Interviewer: Which surface of the target does this binder cover?

Designer: A mostly helical patch, with neighbouring loops and the N-terminus, on a plasmid maintenance system killer protein from Actinomycetes. Every structure and binding effect here is computed, not measured.

Interviewer: The target sequence is MIQSFGARETEELFVRGYARRWHPQLCVAATRKLSILDAASSMQDLAAIQSLRLEKLAGKREGTWSIRVNKQWRIVFQWGIDGPEGVELSDYHA

The starting 84-residue minibinder is QIDIQLVARLYPLYARAYATDPNLSDAKRREAKKQIKKLHKILAAFIKKQKKKGIFDDNYIIAVLALKAKKIYLKEYKERKAAQ

Backbone model:
């Protein structure tokens, strides 16, 4: 289960399924990926899903990972003791 | 159409509450157990339907992971009870 969010807008998106910050099509796609992340019990669960393209981020604080939403957007997070922490929808090409 | 993402979010929450809440009343425990059974049937039926269709999208993945998460919570609960 997701334990915390890195941004208020990402929490709003997960709780409500939409947020004004992002286009509705992105909200739908990102909410599906957030729901996968919430349902995962381990990093191994995520690693087994090739479509997520799980990767460790270079130059970030140790333990920062991402899963892909689309060509432009990813979800970044740390894996804490009880699950995903600091969860945030992020633009690849900001 | 069934909101499988909502079902998959609620299912492990009911399982965790059932397994870990020391203050859960008998009535609330029976209700949580009833909800766990109901949501399990929904997830299992959805997984079976999608398998027959060969559809392995995000909603399928969400449902499978939710069933796995519930098994983990209930296994941990049973192990703690057996160790008492």
């Amino acid at each position: 289960m997701i334990q915390s969010f890195g941004a208020r807008e990402t929490e709003e998106l997960f709780v409500r399924g939409y947020a004004r910050r992002w286009h509705p099509q992105l909200c739908v796609a990102a909410t599906r990926k957030l729901s996968i992340l919430d349902a995962a019990s381990s990093m191994q669960d995520l690693a087994a899903i090739q479509s997520l393209r799980l990767e460790k981020l270079a130059g970030k604080r140790e333990g920062t990972w991402s899963i892909r939403v689309n060509k432009q957007w990813r979800i970044v997070f740390q894996w804490g003791i009880d699950g995903p922490e600091g969860v945030e929808l992020s633009d690849y090409h900001a | 159409q069934i909101d499988i993402q909502l079902v998959a979010r609620l299912y492990p929450l009911y399982a965790r509450a059932y397994a870990t809440d020391p203050n859960l009343s008998d009535a609330k425990r029976r209700e949580a157990k009833k909800q766990i059974k109901k949501l399990h049937k929904i997830l299992a039926a959805f997984i079976k339907k999608q398998k027959k269709k060969g559809i392995f999208d995000d909603n399928y993945i969400i449902a499978v992971l939710a069933l796995k998460a519930k098994k983990i919570y209930l296994k941990e609960y049973k192990e703690r009870k057996a160790a008492q």

How do they meet?

Designer: The binder's third helix lies along the target from Arg32 to Ile49, while its first helix meets target Met1 and Phe14.

Interviewer: Take the binder mutations Pro12→Val/Asp58→Asn. Does predicted binding drop?

Designer: Yes, steeply, and no reliable binding arrangement emerges. In the starting binder, Pro12 on helix 1 only grazes target Met1, while Asp58 on helix 3 rests against target Arg32, Lys33 and Ile36, forming a salt bridge with Lys33. Losing that charge may be the cause, though the mutations aren't separated.

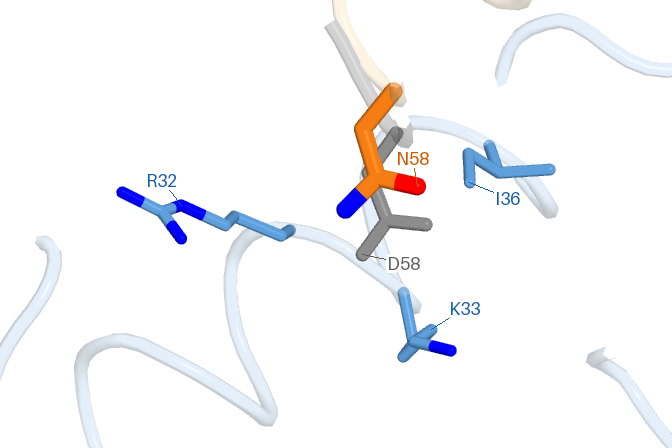
Binder Asp58→Asn, with the old side chain gray, the new one orange, and target Arg32, Lys33 and Ile36 blue. These views use one predicted model apiece and draw its polar contacts as dashes; the text goes by what most predictions agree on, which may be fewer bonds.

Interviewer: Is Ile61→Leu/Ala69→Gln a poorer binder than the start?

Designer: Yes, far poorer in prediction, with no dependable placement. On helix 3, Ile61 sits against the target's hydrophobic Ile36 and Ile49, and Ala69 skims target Ala39 and Ser41. Leucine branches differently and glutamine is bulkier than alanine, so either could spoil the fit.

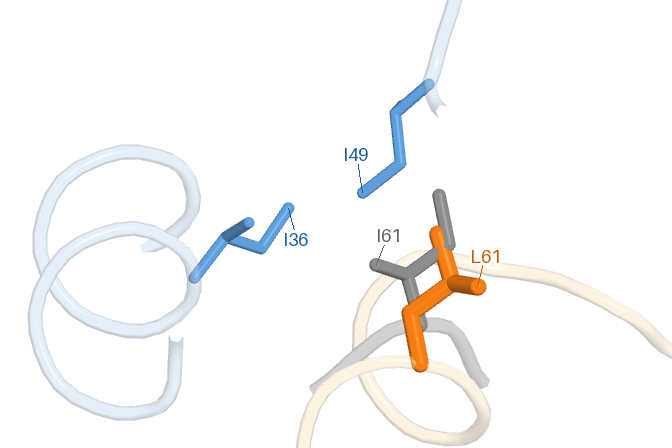
Binder Ile61→Leu beside target Ile36 and Ile49.

Interviewer: Does Asp58→Ile/Lys68→Asn undermine what the start does well?

Designer: Yes, predicted binding suffers badly, and the binder's position becomes uncertain. Asp58 pairs with target Lys33, and Lys68, further along helix 3, with target Asp45. Neutral replacements can form neither salt bridge, which plausibly loosens the helix.

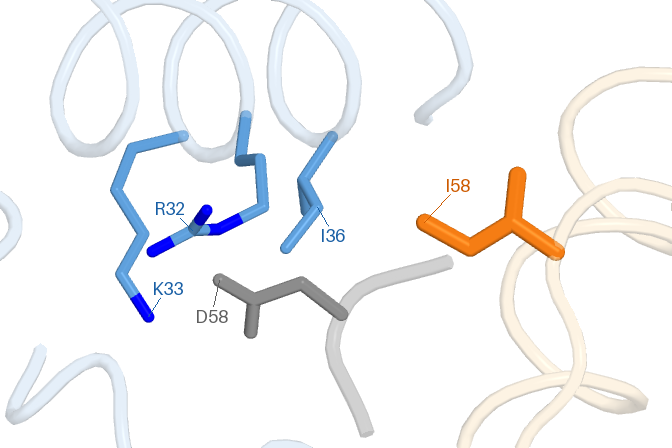
Binder Asp58→Ile, overlaid on the earlier pose, with target Arg32, Lys33 and Ile36.

Interviewer: Judge Ile61→Tyr/Ala69→Met: does binding drop?

Designer: Yes, it is predicted to drop sharply, leaving no convincing complex. Both side chains grow. Tyrosine may crowd target Ile36 and Ile49, or methionine may lack room by target Ala39 and Ser41.

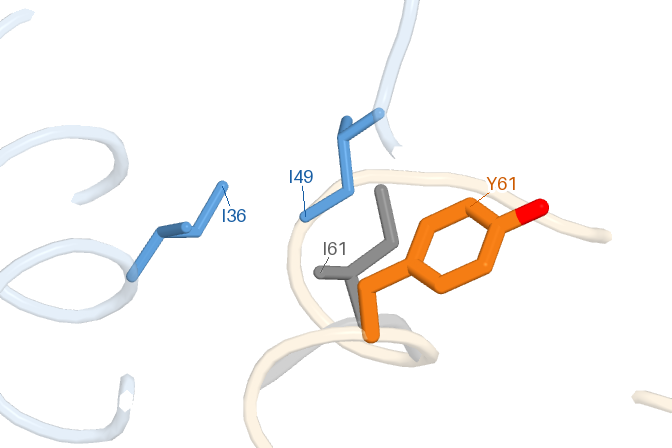
Binder Ile61→Tyr, overlaid on the earlier pose, with target Ile36 and Ile49.

Interviewer: Is Ala69→Asp alone a poorer binder than the start?

Designer: Yes, a much poorer one by computation, with no trustworthy placement. Alanine's light contact with target Ala39 and Ser41 doesn't make this position free to vary. It probably needs something small and uncharged, which also fits the glutamine and methionine designs.

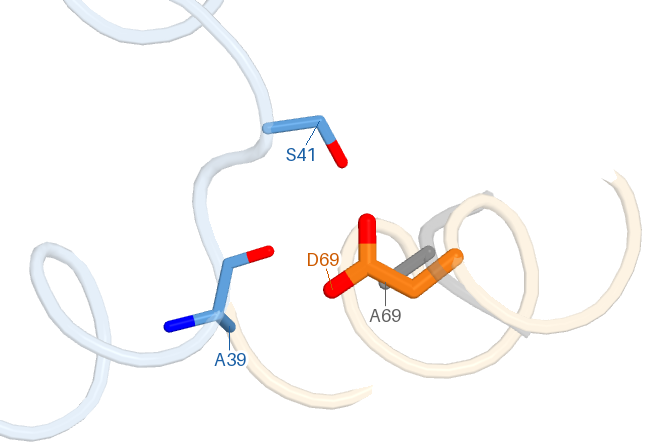
Binder Ala69→Asp beside target Ala39 and Ser41.

Interviewer: Does Arg16→Lys/Ile72→Lys undermine the starting interface?

Designer: No, it improves predicted binding and becomes the best design so far, so both mutations carry forward. Position 16 on helix 1 still leans on target Met1, and position 72 on helix 3 still brushes target Ser41. These contacts don't explain the gain.

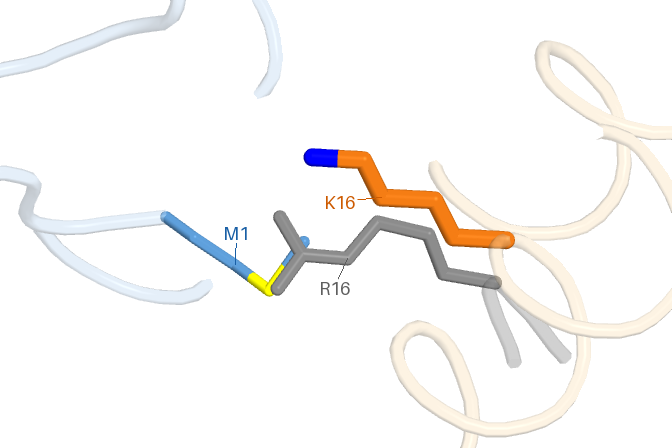
Binder Arg16→Lys beside target Met1.

Interviewer: Add Lys68→Ala/Lys72→Arg to that. Does binding fall?

Designer: Yes, the predicted fall is large, and the complex is no longer well defined. Alanine cannot keep Lys68's salt bridge to target Asp45. That seems likelier to matter than a swap preserving charge near target Ser41, but neither mutation appears alone.

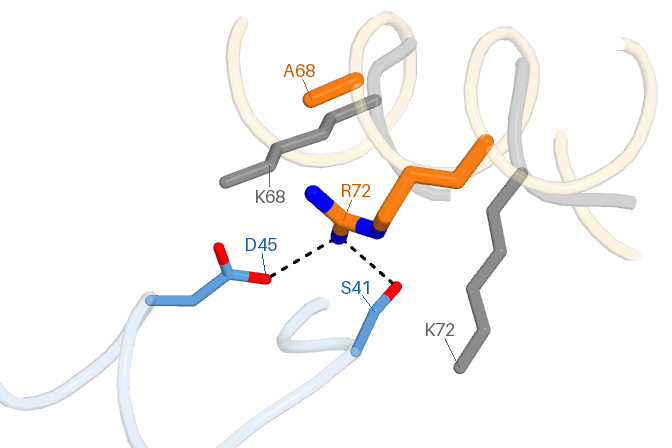
Binder Lys68→Ala/Lys72→Arg beside target Ser41 and Asp45.

Interviewer: Is Leu65→Gly/Lys72→Gln a poorer binder than the best design so far?

Designer: Yes, it is expected to be far poorer, with no reliable arrangement. Leu65 on helix 3 nestles against target Ala39, Ala40 and Asp45, whereas Lys72 only skims target Ser41. Glycine removes leucine's packing surface and tends to destabilize helices, making it the likelier cause.

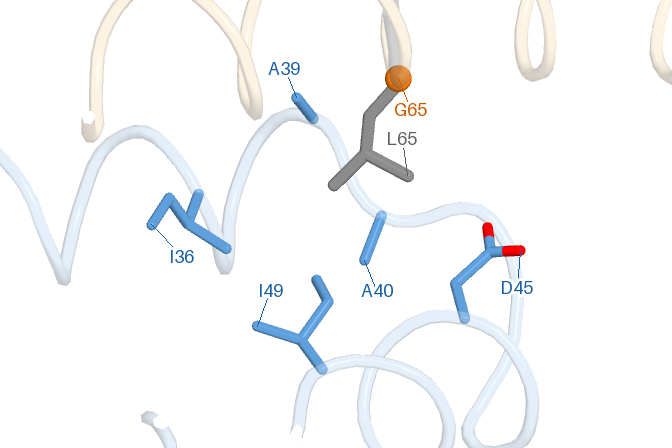
Binder Leu65→Gly, overlaid on the earlier pose, with target Ile36, Ala39, Ala40, Asp45 and Ile49.

Interviewer: Does Leu13→Ser/Ile62→Leu undermine the best design so far?

Designer: Yes, modelled binding weakens. On helix 1, Ser13 hardly reaches target Met1, which leucine rests against. On helix 3, Leu62 keeps isoleucine's contacts with target Ser35 and Ile36. Elsewhere, binder Leu65 gains contact with target Ile49, but binder Arg9 loses its hydrogen bond to the backbone of target Phe14. Helix 1 may be held less firmly, through either mutation.

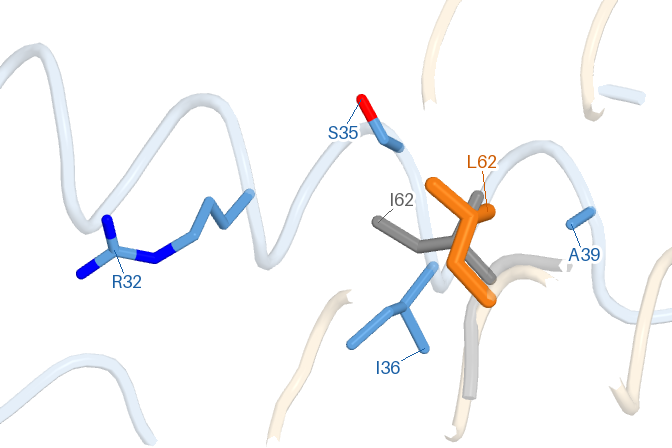
Binder Ile62→Leu beside target Arg32, Ser35, Ile36 and Ala39.

Interviewer: Consider Leu65→Gln: does binding drop?

Designer: Yes, heavily in the prediction, and the binder can't be placed with confidence. Glutamine is near leucine in size but polar, so the patch around target Ala39 and Ala40 appears to need hydrophobic character as well as bulk.

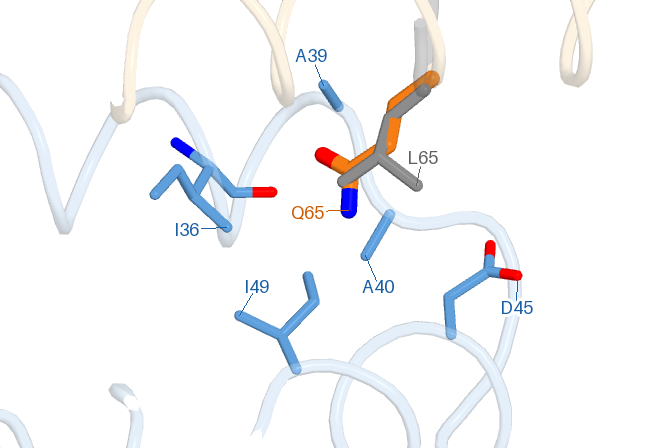
Binder Leu65→Gln, overlaid on the earlier pose, with target Ile36, Ala39, Ala40, Asp45 and Ile49.

Interviewer: Does Ile62→Asn make a poorer binder than the best design so far?

Designer: Yes, a far poorer predicted binder, and it sits differently on the target. Isoleucine lies against target Ser35 and Ile36, while asparagine makes no lasting contact. A polar amide presumably can't replace that nonpolar packing.

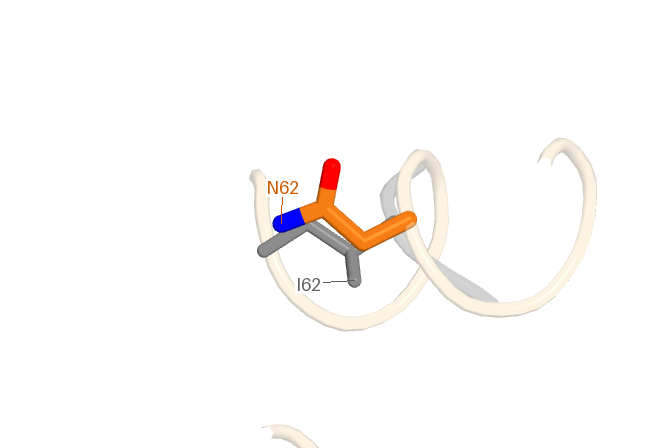
Binder Ile62→Asn, with the old binder overlaid on the new pose and no target residue near enough to draw.

Interviewer: Does Leu13→Gln undermine what the best design so far does well?

Designer: No, it builds on it, with better predicted binding, and Gln13 carries forward. Like leucine, glutamine rests against target Met1, so the contacts give no clear reason. Perhaps it keeps the reach that serine lacks while being more comfortable in water.

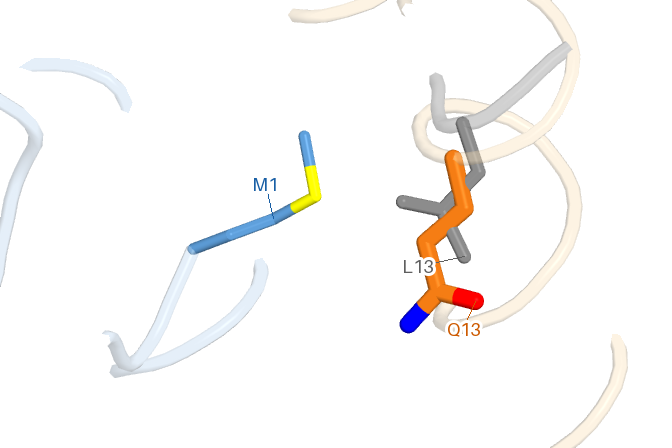
Binder Leu13→Gln beside target Met1.

Interviewer: With Asp58→Phe, does binding drop?

Designer: Yes, computed binding plunges, and no credible complex remains. Phenylalanine can't pair with target Lys33, and its ring may be too large for aspartate's place beside target Arg32 and Ile36.

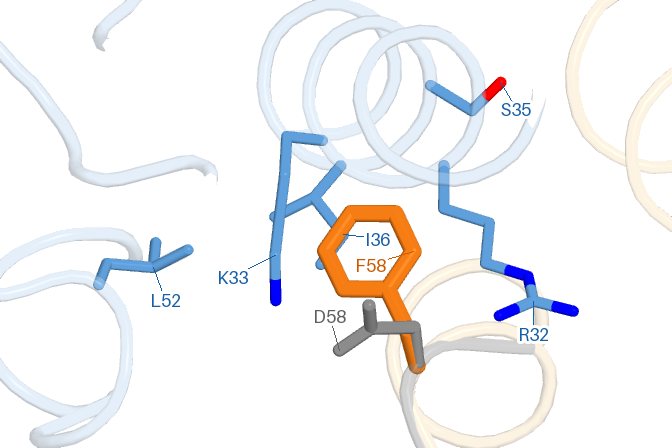
Binder Asp58→Phe, overlaid on the earlier pose, with target Arg32, Lys33, Ser35, Ile36 and Leu52.

Interviewer: Is Asp26→Glu a poorer binder than the best design so far?

Designer: No, it is predicted to be about equivalent, and Asp26 stays. Neither residue at this helix 2 position keeps contact with the target, which is probably why the swap matters little.

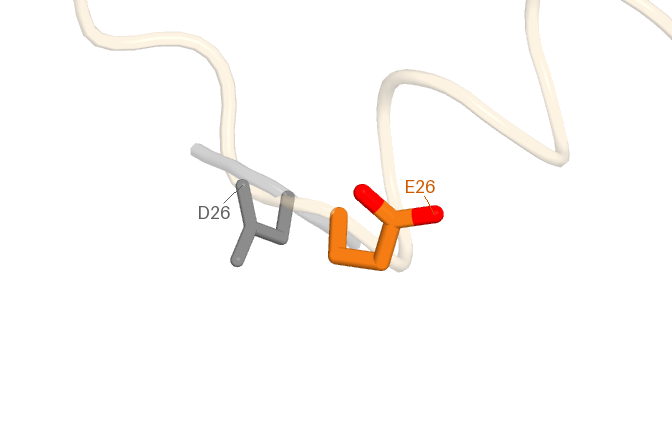
Binder Asp26→Glu, with no target residue near enough to draw.

Interviewer: Does Asp58→Glu undermine the interface?

Designer: Yes, severely in prediction, leaving the binder's placement unsettled. Glutamate keeps the charge that pairs with target Lys33 but is a carbon longer. Together with the asparagine, isoleucine and phenylalanine designs, this suggests the site needs both aspartate's charge and its short reach.

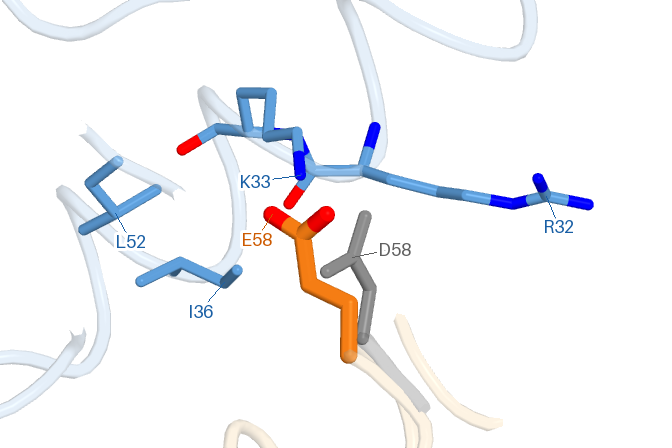
Binder Asp58→Glu, overlaid on the earlier pose, with target Arg32, Lys33, Ile36 and Leu52.

Interviewer: Judge Lys70→Gly/Tyr73→Leu: does binding drop?

Designer: No, predicted binding climbs, and both helix 3 mutations are kept. Position 70 has no persistent target contact before or after, and Leu73 gives up tyrosine's contact with target Met1. Binder Lys68 also stops packing against target Asp45, though their salt bridge remains. The contacts don't account for the improvement, and neither mutation can take the credit alone.

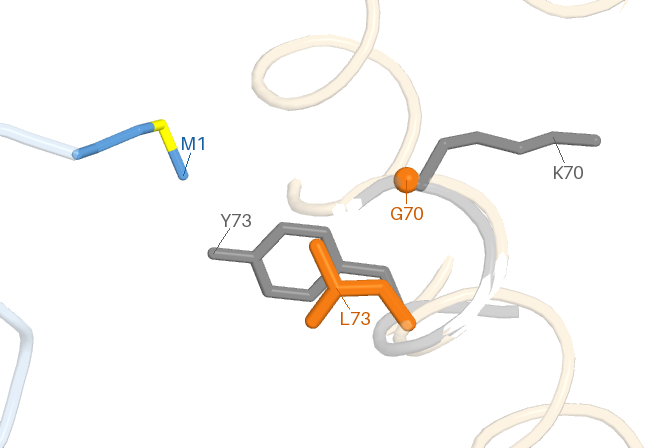
Binder Lys70→Gly/Tyr73→Leu, shown with target Met1.

Interviewer: Is Pro12→Glu a poorer binder than the best design so far?

Designer: Yes, far poorer as modelled. Glutamate makes fuller contact with target Met1 than proline does, but brings a negative charge close to target Asp38. Repulsion likely outweighs the added packing.

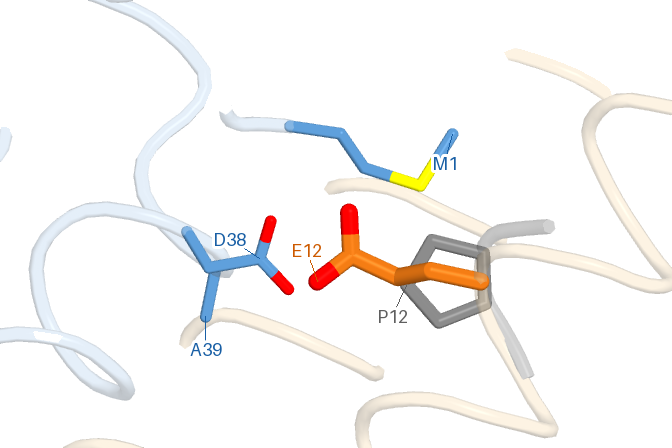
Binder Pro12→Glu beside target Met1, Asp38 and Ala39.

Interviewer: Which design ranks highest overall?

Designer: The one carrying Leu13→Gln/Arg16→Lys/Lys70→Gly/Ile72→Lys/Tyr73→Leu. It is predicted to bind far better than the start, with a confidently modelled interface.

Its sequence is QIDIQLVARLYPQYAKAYATDPNLSDAKRREAKKQIKKLHKILAAFIKKQKKKGIFDDNYIIAVLALKAGKKLLKEYKERKAAQ

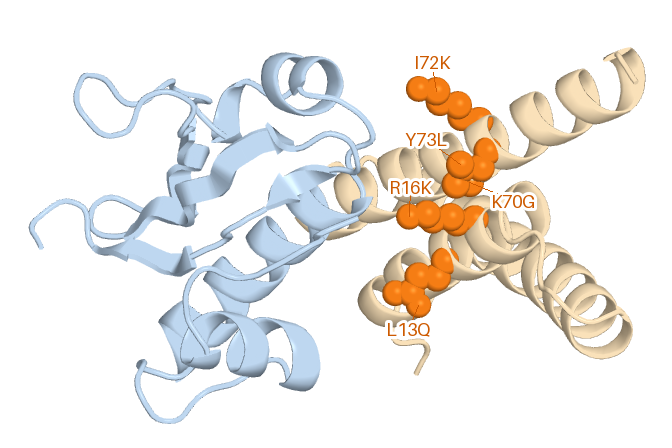
The final complex, with the target pale blue, the binder pale orange and side chains that differ from the start as orange spheres.

Interviewer: So what does this target want from a binder?

Designer: The predictions favor a hydrophobic strip on helix 3, flanked by salt bridges. Binder Ile61 meets target Ile36 and Ile49, binder Ile62 meets target Arg32, Ser35 and Ile36, and binder Leu65 covers target Ala39, Ala40 and Asp45. At one end, the short, acidic Asp58 pairs with target Lys33. At the other, the basic Lys68 pairs with target Asp45, next to a small Ala69. The evidence for Ile61 and Lys68 comes only from paired mutations.

On helix 1, they favor Arg9 hydrogen bonding to the backbone of target Phe14, with the long, polar Gln13 and Lys16 against target Met1.

They argue against polar residues in the hydrophobic strip, against replacing binder Asp58 even with glutamate, and against acidic side chains at binder positions 12 and 69. The predicted gains all come from outside the central strip, with its residues left in place.